# A nanobody against a bacterial antibiotic biosynthesis monooxygenase

The surface that this nanobody covered on its target, a bacterial antibiotic biosynthesis monooxygenase, had two parts. One was a helical stretch presenting alanines, a leucine, a methionine and a lysine. The other was a proline-containing loop that ran into a beta strand.

Target sequence: MERREFLAALGTAAAVSSTSQVFAQTGGGSHQKVNVALFVRLEAKPGKEADVAEFLKGGLPLAEAEPATIAWFGVRLGPSTFAIFDAFPDEAGRQAHLAGKVAAVLMAKAGDLLAEPPSIQKADVLASKLPG

Starting nanobody sequence: QVQLVESGGGMVQPGGSLRLSCAASGFTFSDYLMSWVRRAPGKGPEWVSTISGSGEFTSYADSVKGRFTISRDNAKNTLYLQMNSLKPEDTALYYCARLDVGEGFFASYHWGQGTQVTVSS

The predicted pose of the binder on its target:
Amino acid sequence: MERREFLAALGTAAAVSSTSQVFAQTGGGSHQKVNVALFVRLEAKPGKEADVAEFLKGGLPLAEAEPATIAWFGVRLGPSTFAIFDAFPDEAGRQAHLAGKVAAVLMAKAGDLLAEPPSIQKADVLASKLPG
Amino acid sequence: QVQLVESGGGMVQPGGSLRLSCAASGFTFSDYLMSWVRRAPGKGPEWVSTISGSGEFTSYADSVKGRFTISRDNAKNTLYLQMNSLKPEDTALYYCARLDVGEGFFASYHWGQGTQVTVSS
């Protein structure tokens, strides 16, 4: 599964091959690194703030059911402003999440709960620290 | 202009099958996640199924899992919903929807006009 097809682009013929990985224990074996993320901003309608908070709490079991969703945070930023930050190993994992139940339930409830459509931004993870 | 045109609805008895289609134009179809959403009489919209741009990833509402299959043909710019073992509860106006994420600051659906599915004896 470890195919490295970027060697020519870096001027290295095959130097980035997994030779060192063959003989070294990878620290990522127990925890996957994250390379891409989504930043989601949610502005609640007046009077719907508690409902948005409950929606985010209810999202956790759905996110936990997604193998490629490595980190997921539902957070409150202010009285009416909420966010989700989540992170994935690669684009395939992010696409699996976007095609999944968390995103589907969010989009289905957005008109009832939010003052404006959700803001969903794709991001590259430049640095991360995760347990283990 | 983004256009989504649903077809394939109709009247069917319980246990029957229908295949819905959605013809897409005005955008690069393969770049977008697509969904089916339905609206039963007197109810708000209910998400049915989503498929990623490549078709690699799909998901279903619990109420339709195992009975409905979402698919796409990116060469024909067409989204499909195969509906089997239909129940009266599946009676609704079915919409094809393009999910916009990462294409600006706000996520939204672009909707078609819908196609009616009626399941009754």

All structures and binding outcomes described here were predicted by computer, not measured. Residues are numbered sequentially along each chain, without an antibody numbering scheme.

In the starting complex, binder L33 in the first binding loop, CDR1, lay against the helical stretch, as did T50 and F57 in CDR2. Binder S59 formed a hydrogen bond to the backbone of target A99. From the framework, W47 rested on target K101 and A104, and D62 formed a salt bridge with that lysine. CDR3 reached from target L98 and M107 to the loop and strand, making backbone hydrogen bonds there. Each design was built on the current lead, initially this starting sequence, and compared with it.

## The CDR3 margins and the helical face

The first design replaced S to Q at position 108 of the binder's CDR3, where the serine only grazed target M107. Predicted binding by the Q108 variant resembled that of the current lead. The glutamine found no lasting contact with the target, which suggested that neither side chain contributed much to the interface. S108 was retained.

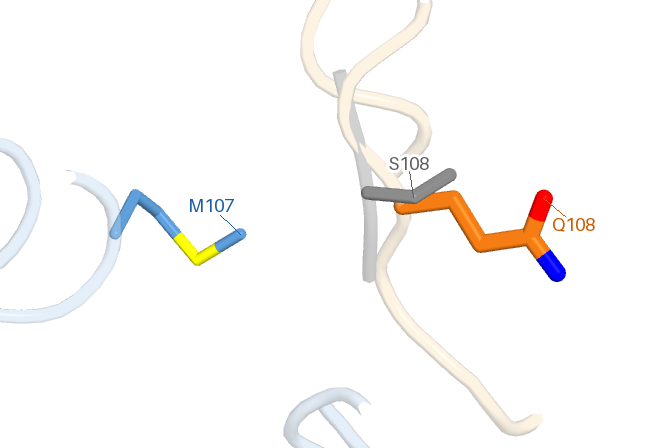
S to Q at binder position 108, with the old side chain in gray, the new one in orange and target M107 in blue. Dashes in these pictures mark polar contacts in a single prediction; the text goes by what most predictions agree on, which may be fewer bonds.

The second design combined L to I at position 33 with F to S at position 57. The binder's leucine had touched target L98 and A99, while its phenylalanine had spread across target A92, Q95 and A96. With these replacements, the modelled complex seemed more tightly bound, and both were carried forward. I33 touched only target L98 and S57 only target A96, while binder F105 gained a hydrogen bond between its backbone and that of target I120. Less bulk against the helix may have let CDR3 settle along the strand, although this design could not apportion the gain between the two replacements.

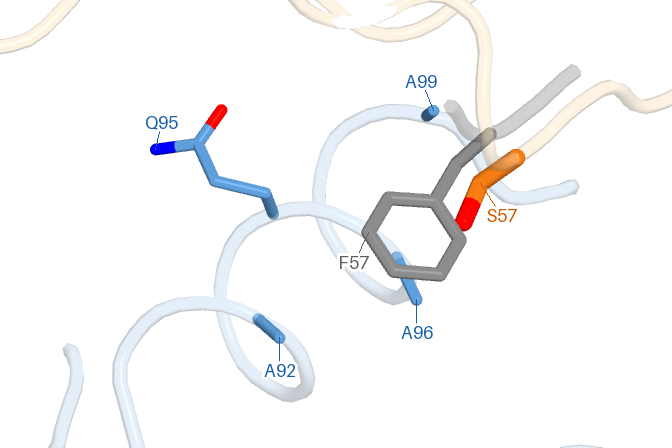
F to S at binder position 57, shown with target A92, Q95, A96 and A99.

The third design altered two CDR3 glycines, G to Q at position 102 and G to S at position 104, each of which had brushed target I120. Predicted affinity for the target fell, so the glycines stayed. Q102 made only a glancing contact with target K122, and S104 with target I120. Binder F105 lost both its backbone bond to target I120 and its contact with target Q121. Glycine permits backbone angles that other residues disfavor, so one or both replacements may have disturbed the turn that positioned F105.

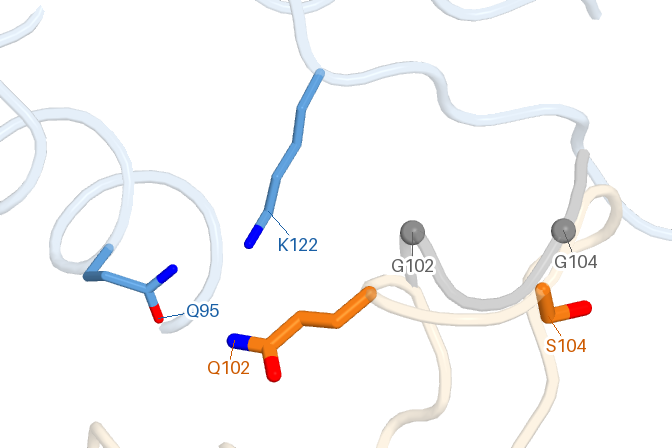
G to Q at binder position 102 and G to S at position 104, shown with target Q95 and K122.

## The patch around target L98 and M107

The fourth design paired I to L at position 33 with L to F at position 99. Binder I33 had rested against target L98, and binder L99 against target M107. Computed binding by this variant surpassed that of the current lead, which it succeeded. F99 kept the methionine contact, L33 again reached target L98 and A99, and binder V101 gained a contact with target L98. Binder F105, however, gave up its backbone bond to target I120 and its contact with Q121. Aromatic rings associate favorably with methionine, making F99 a plausible source of the gain, but that replacement was not tested alone.

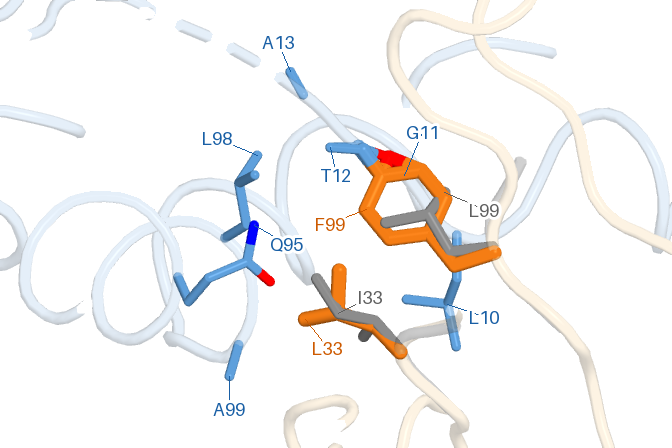
L to F at binder position 99 and I to L at position 33, with the old binder laid onto the new pose near target residues including Q95, L98 and A99.

The fifth design introduced F to I at position 99, where the binder's ring had lain against target M107. With isoleucine, the predicted complex seemed far more loosely bound, and F99 was kept. No reliable binding arrangement emerged, so there were no new contacts to interpret. Since leucine had been tolerated here, hydrophobicity alone appeared insufficient. Isoleucine branches close to the backbone, which may have crowded the loop or misdirected the side chain.

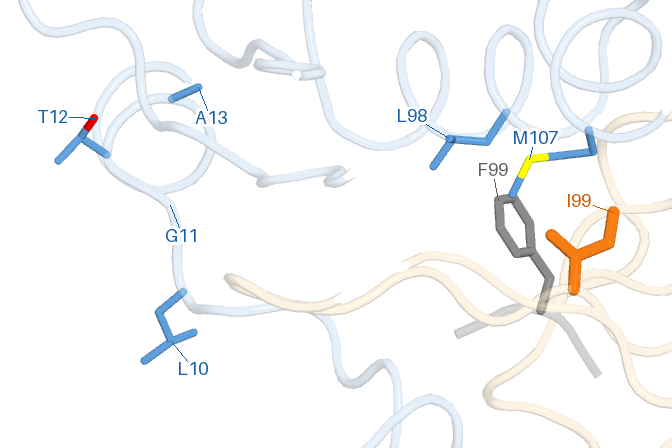
F to I at binder position 99, shown with target L10 through A13, L98 and M107.

The sixth design carried L to D at position 33, exchanging the binder leucine that covered target L98 and A99. Predicted affinity fell steeply, and the replacement was discarded. The nanobody could not be placed on the target with confidence. A likely explanation was the cost of stripping water from a carboxylate and setting it against nonpolar side chains that offered no compensating charge.

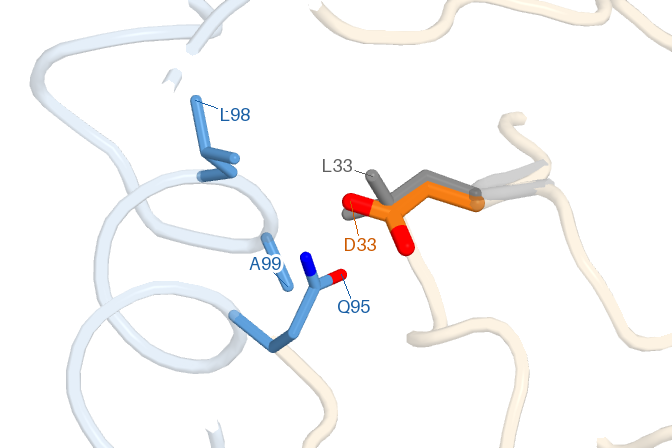
L to D at binder position 33, with the variant laid onto the earlier design's pose beside target Q95, L98 and A99.

The seventh design made the replacement F to N at position 99, again changing the residue that met target M107. Predicted binding by the N99 variant trailed far behind that of the current lead, which stood unchanged. The complex had no dependable geometry. A small polar amide was presumably a poor substitute for a broad nonpolar surface beside the methionine.

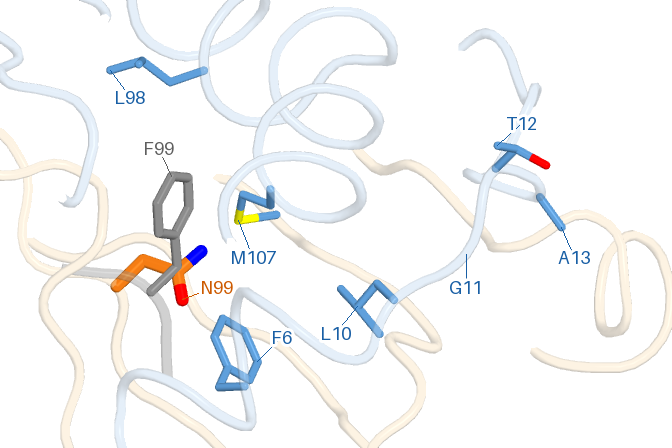
F to N at binder position 99, shown with target residues including F6, L10, L98 and M107.

## Side chains of CDR3 and CDR2

The eighth design joined V to T at position 101 with Y to M at position 109. Binder V101 had bridged target L98 and I120, and binder Y109 had leaned on target M107. With this pair, the modelled complex seemed more loosely bound, and neither replacement was kept. The nanobody shifted, leaving T101 along target I120, Q121 and K122 and M109 without a stable partner.

In the shifted arrangement, binder D31 and L33 gained contacts with target Q95, and binder W47 reached target M107. In exchange, binder S59 left target G100, binder F99 left target M107, and the salt bridge from binder D62 to target K101 broke. The added hydroxyl, the missing aromatic ring or both may have loosened the hydrophobic seating of CDR3.

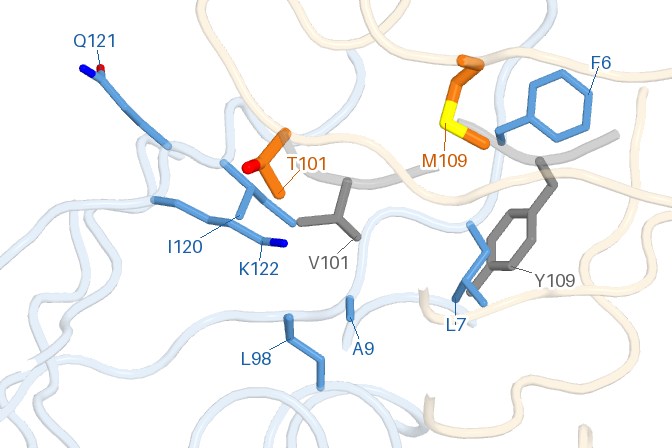
V to T at binder position 101 and Y to M at position 109, shown with target residues including L98, I120, Q121 and K122.

The ninth design modified CDR2 through S to N at position 57, where the serine had touched target A96. Expected affinity declined, so S57 remained. Asparagine touched the same alanine, but over in CDR3, binder F105 lost a backbone hydrogen bond to target S119. The local contacts did not explain the decline, although a preference for a small side chain would also fit the earlier design that removed F57.

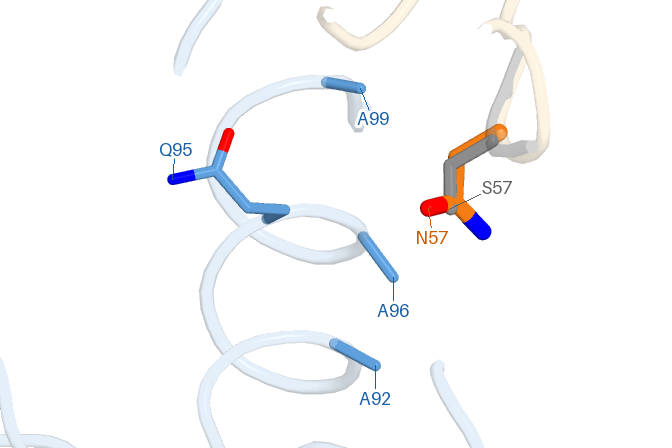
S to N at binder position 57, shown with target A92, Q95, A96 and A99.

The tenth design introduced T to I at position 50, where the binder's threonine sat against target A99. Computed binding by the I50 variant fell far short of that of the current lead, and T50 was retained. Isoleucine still touched that alanine, but the nanobody moved on the target. Both residues branch at the beta carbon, so the trouble probably lay in the added bulk or the loss of the hydroxyl.

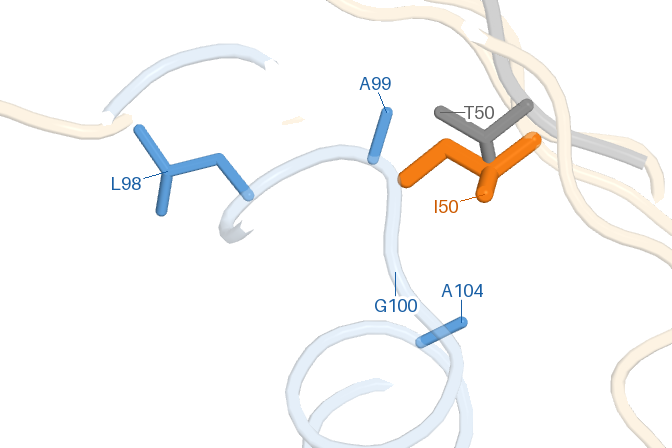
T to I at binder position 50, shown with target L98, A99, G100 and A104.

The eleventh design carried Y to P at position 109, exchanging the binder tyrosine that flanked target M107. With proline, the predicted complex seemed much more loosely bound, and the tyrosine stayed. The binder's placement became uncertain. Proline removes the aromatic surface, lacks a backbone NH and restricts the chain's conformation, and any of these could have unsettled CDR3.

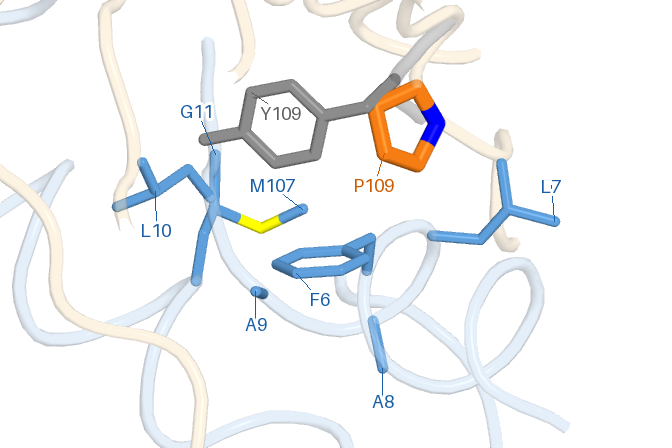
Y to P at binder position 109, with the variant laid onto the earlier design's pose near target F6 through G11 and M107.

## From the target's strand to its helices

The twelfth design modified the binder through V to I at position 101, where valine had contacted target L98 and I120. Predicted affinity rose, and this variant became the current lead. I101 lay against target I120 and no longer made a clear contact with L98. Its extra carbon may have fitted more snugly against the strand while keeping the site nonpolar, although the contacts alone did not account for the gain.

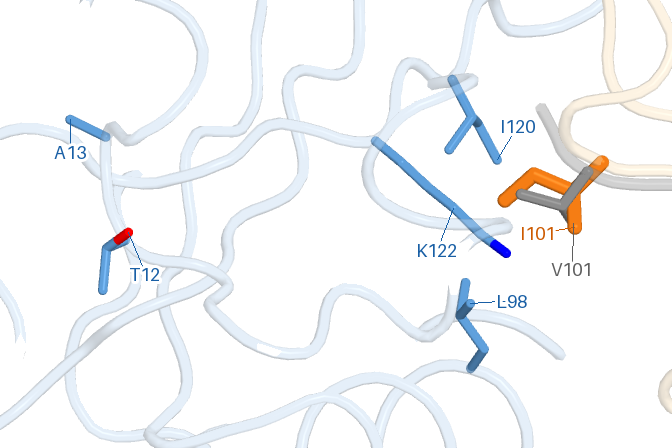
V to I at binder position 101, shown with target T12, A13, L98, I120 and K122.

The thirteenth design combined S to G at position 52 with F to G at position 99. Binder S52 had only skimmed target Q95 and A99, whereas F99 had pressed against target M107. Predicted binding by this variant trailed that of the current lead by a wide margin, and both replacements were dropped. No trustworthy complex was obtained. Loss of the ring was the likelier cause, given the other results at position 99, but added flexibility in CDR2 could have contributed.

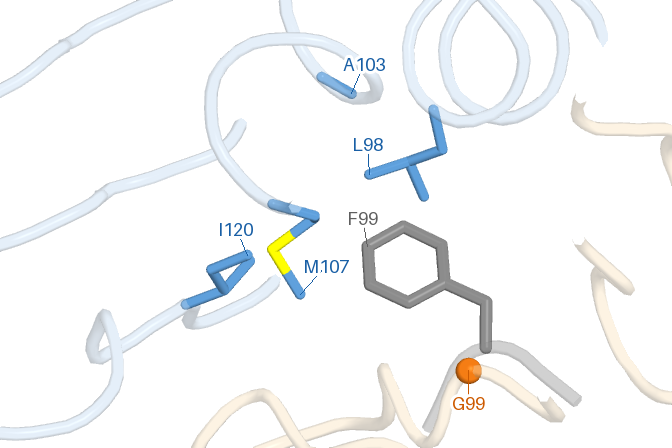
F to G at binder position 99, shown with target L98, A103, M107 and I120.

The fourteenth design introduced A to I at position 107. This binder alanine had touched target M107 and I120 while its backbone formed a hydrogen bond with that of target P118. With isoleucine, the modelled complex seemed far more loosely bound, so the alanine was kept. The variant had no well-defined position on the target. The space probably accommodated little more than a methyl group, and a larger side chain may have forced the bonded backbones apart.

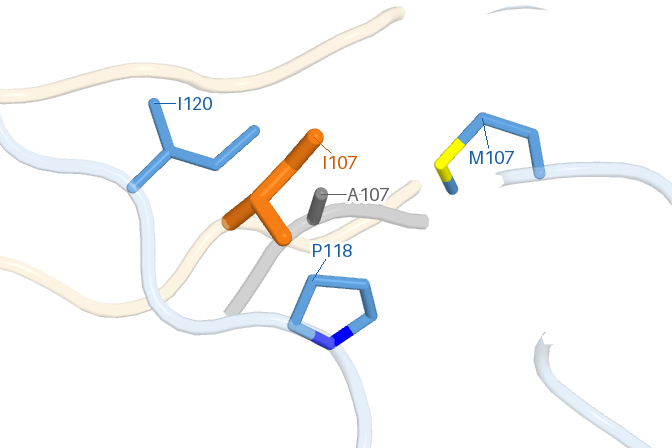
A to I at binder position 107, shown with target M107, P118 and I120.

The fifteenth design made the single replacement L to I at position 33, where the binder's leucine had touched target L98 and A99. Predicted affinity increased, and the replacement was kept. I33 contacted only target L98, so its advantage presumably came from shape rather than a wider reach. Isolated here, the preference for isoleucine suggested that the fourth design had improved despite its return to leucine.

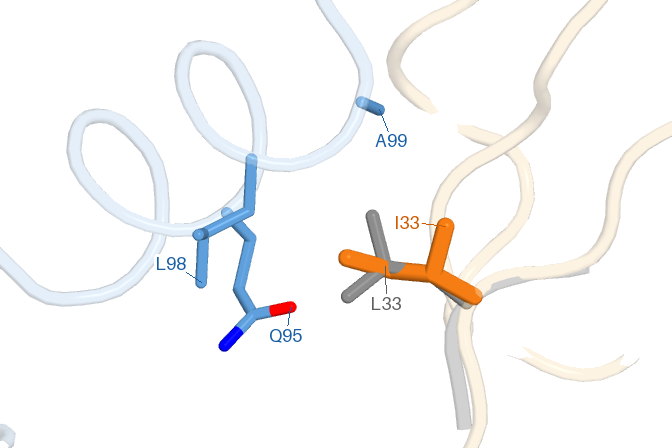
L to I at binder position 33, shown with target Q95, L98 and A99.

## The assembled interface

The fifteenth design ranked highest in the series, with a confidently modelled interface and predicted binding far better than that of the start. It differed from the start by L to I at position 33, F to S at position 57, L to F at position 99 and V to I at position 101.

Final nanobody sequence: QVQLVESGGGMVQPGGSLRLSCAASGFTFSDYIMSWVRRAPGKGPEWVSTISGSGESTSYADSVKGRFTISRDNAKNTLYLQMNSLKPEDTALYYCARFDIGEGFFASYHWGQGTQVTVSS

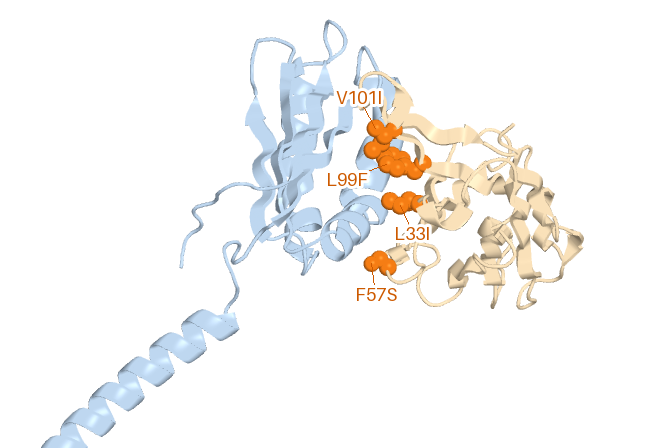
The whole final complex, with the target in pale blue, the binder in pale orange and the side chains that differ from the start as orange spheres.

Along the target's helical face, the predictions favored closely matched shapes: isoleucine at binder position 33 against target L98, threonine at 50 against A99 and a small serine at 57 against A96. Target M107 was best served by the binder's aromatic F99 and Y109. Binder W47, S59 and D62 maintained contacts around target A99, K101 and A104, though they were never varied.

Along the loop and strand, the predictions favored isoleucine at binder position 101 against target I120, alanine at 107 and the glycine pair at 102 and 104. In that setting, binder G104, F105 and A107 made backbone hydrogen bonds with target S119, I120 and P118, respectively, while binder F106 covered target E116, P117 and S119.

The predictions argued against aspartate at binder position 33, isoleucine at 50 or 107, asparagine at 57, proline at 109, and a small, polar or beta-branched residue at 99. Overall, they favored nonpolar side chains sized to each site, on a CDR3 able to lay its backbone against the target's strand.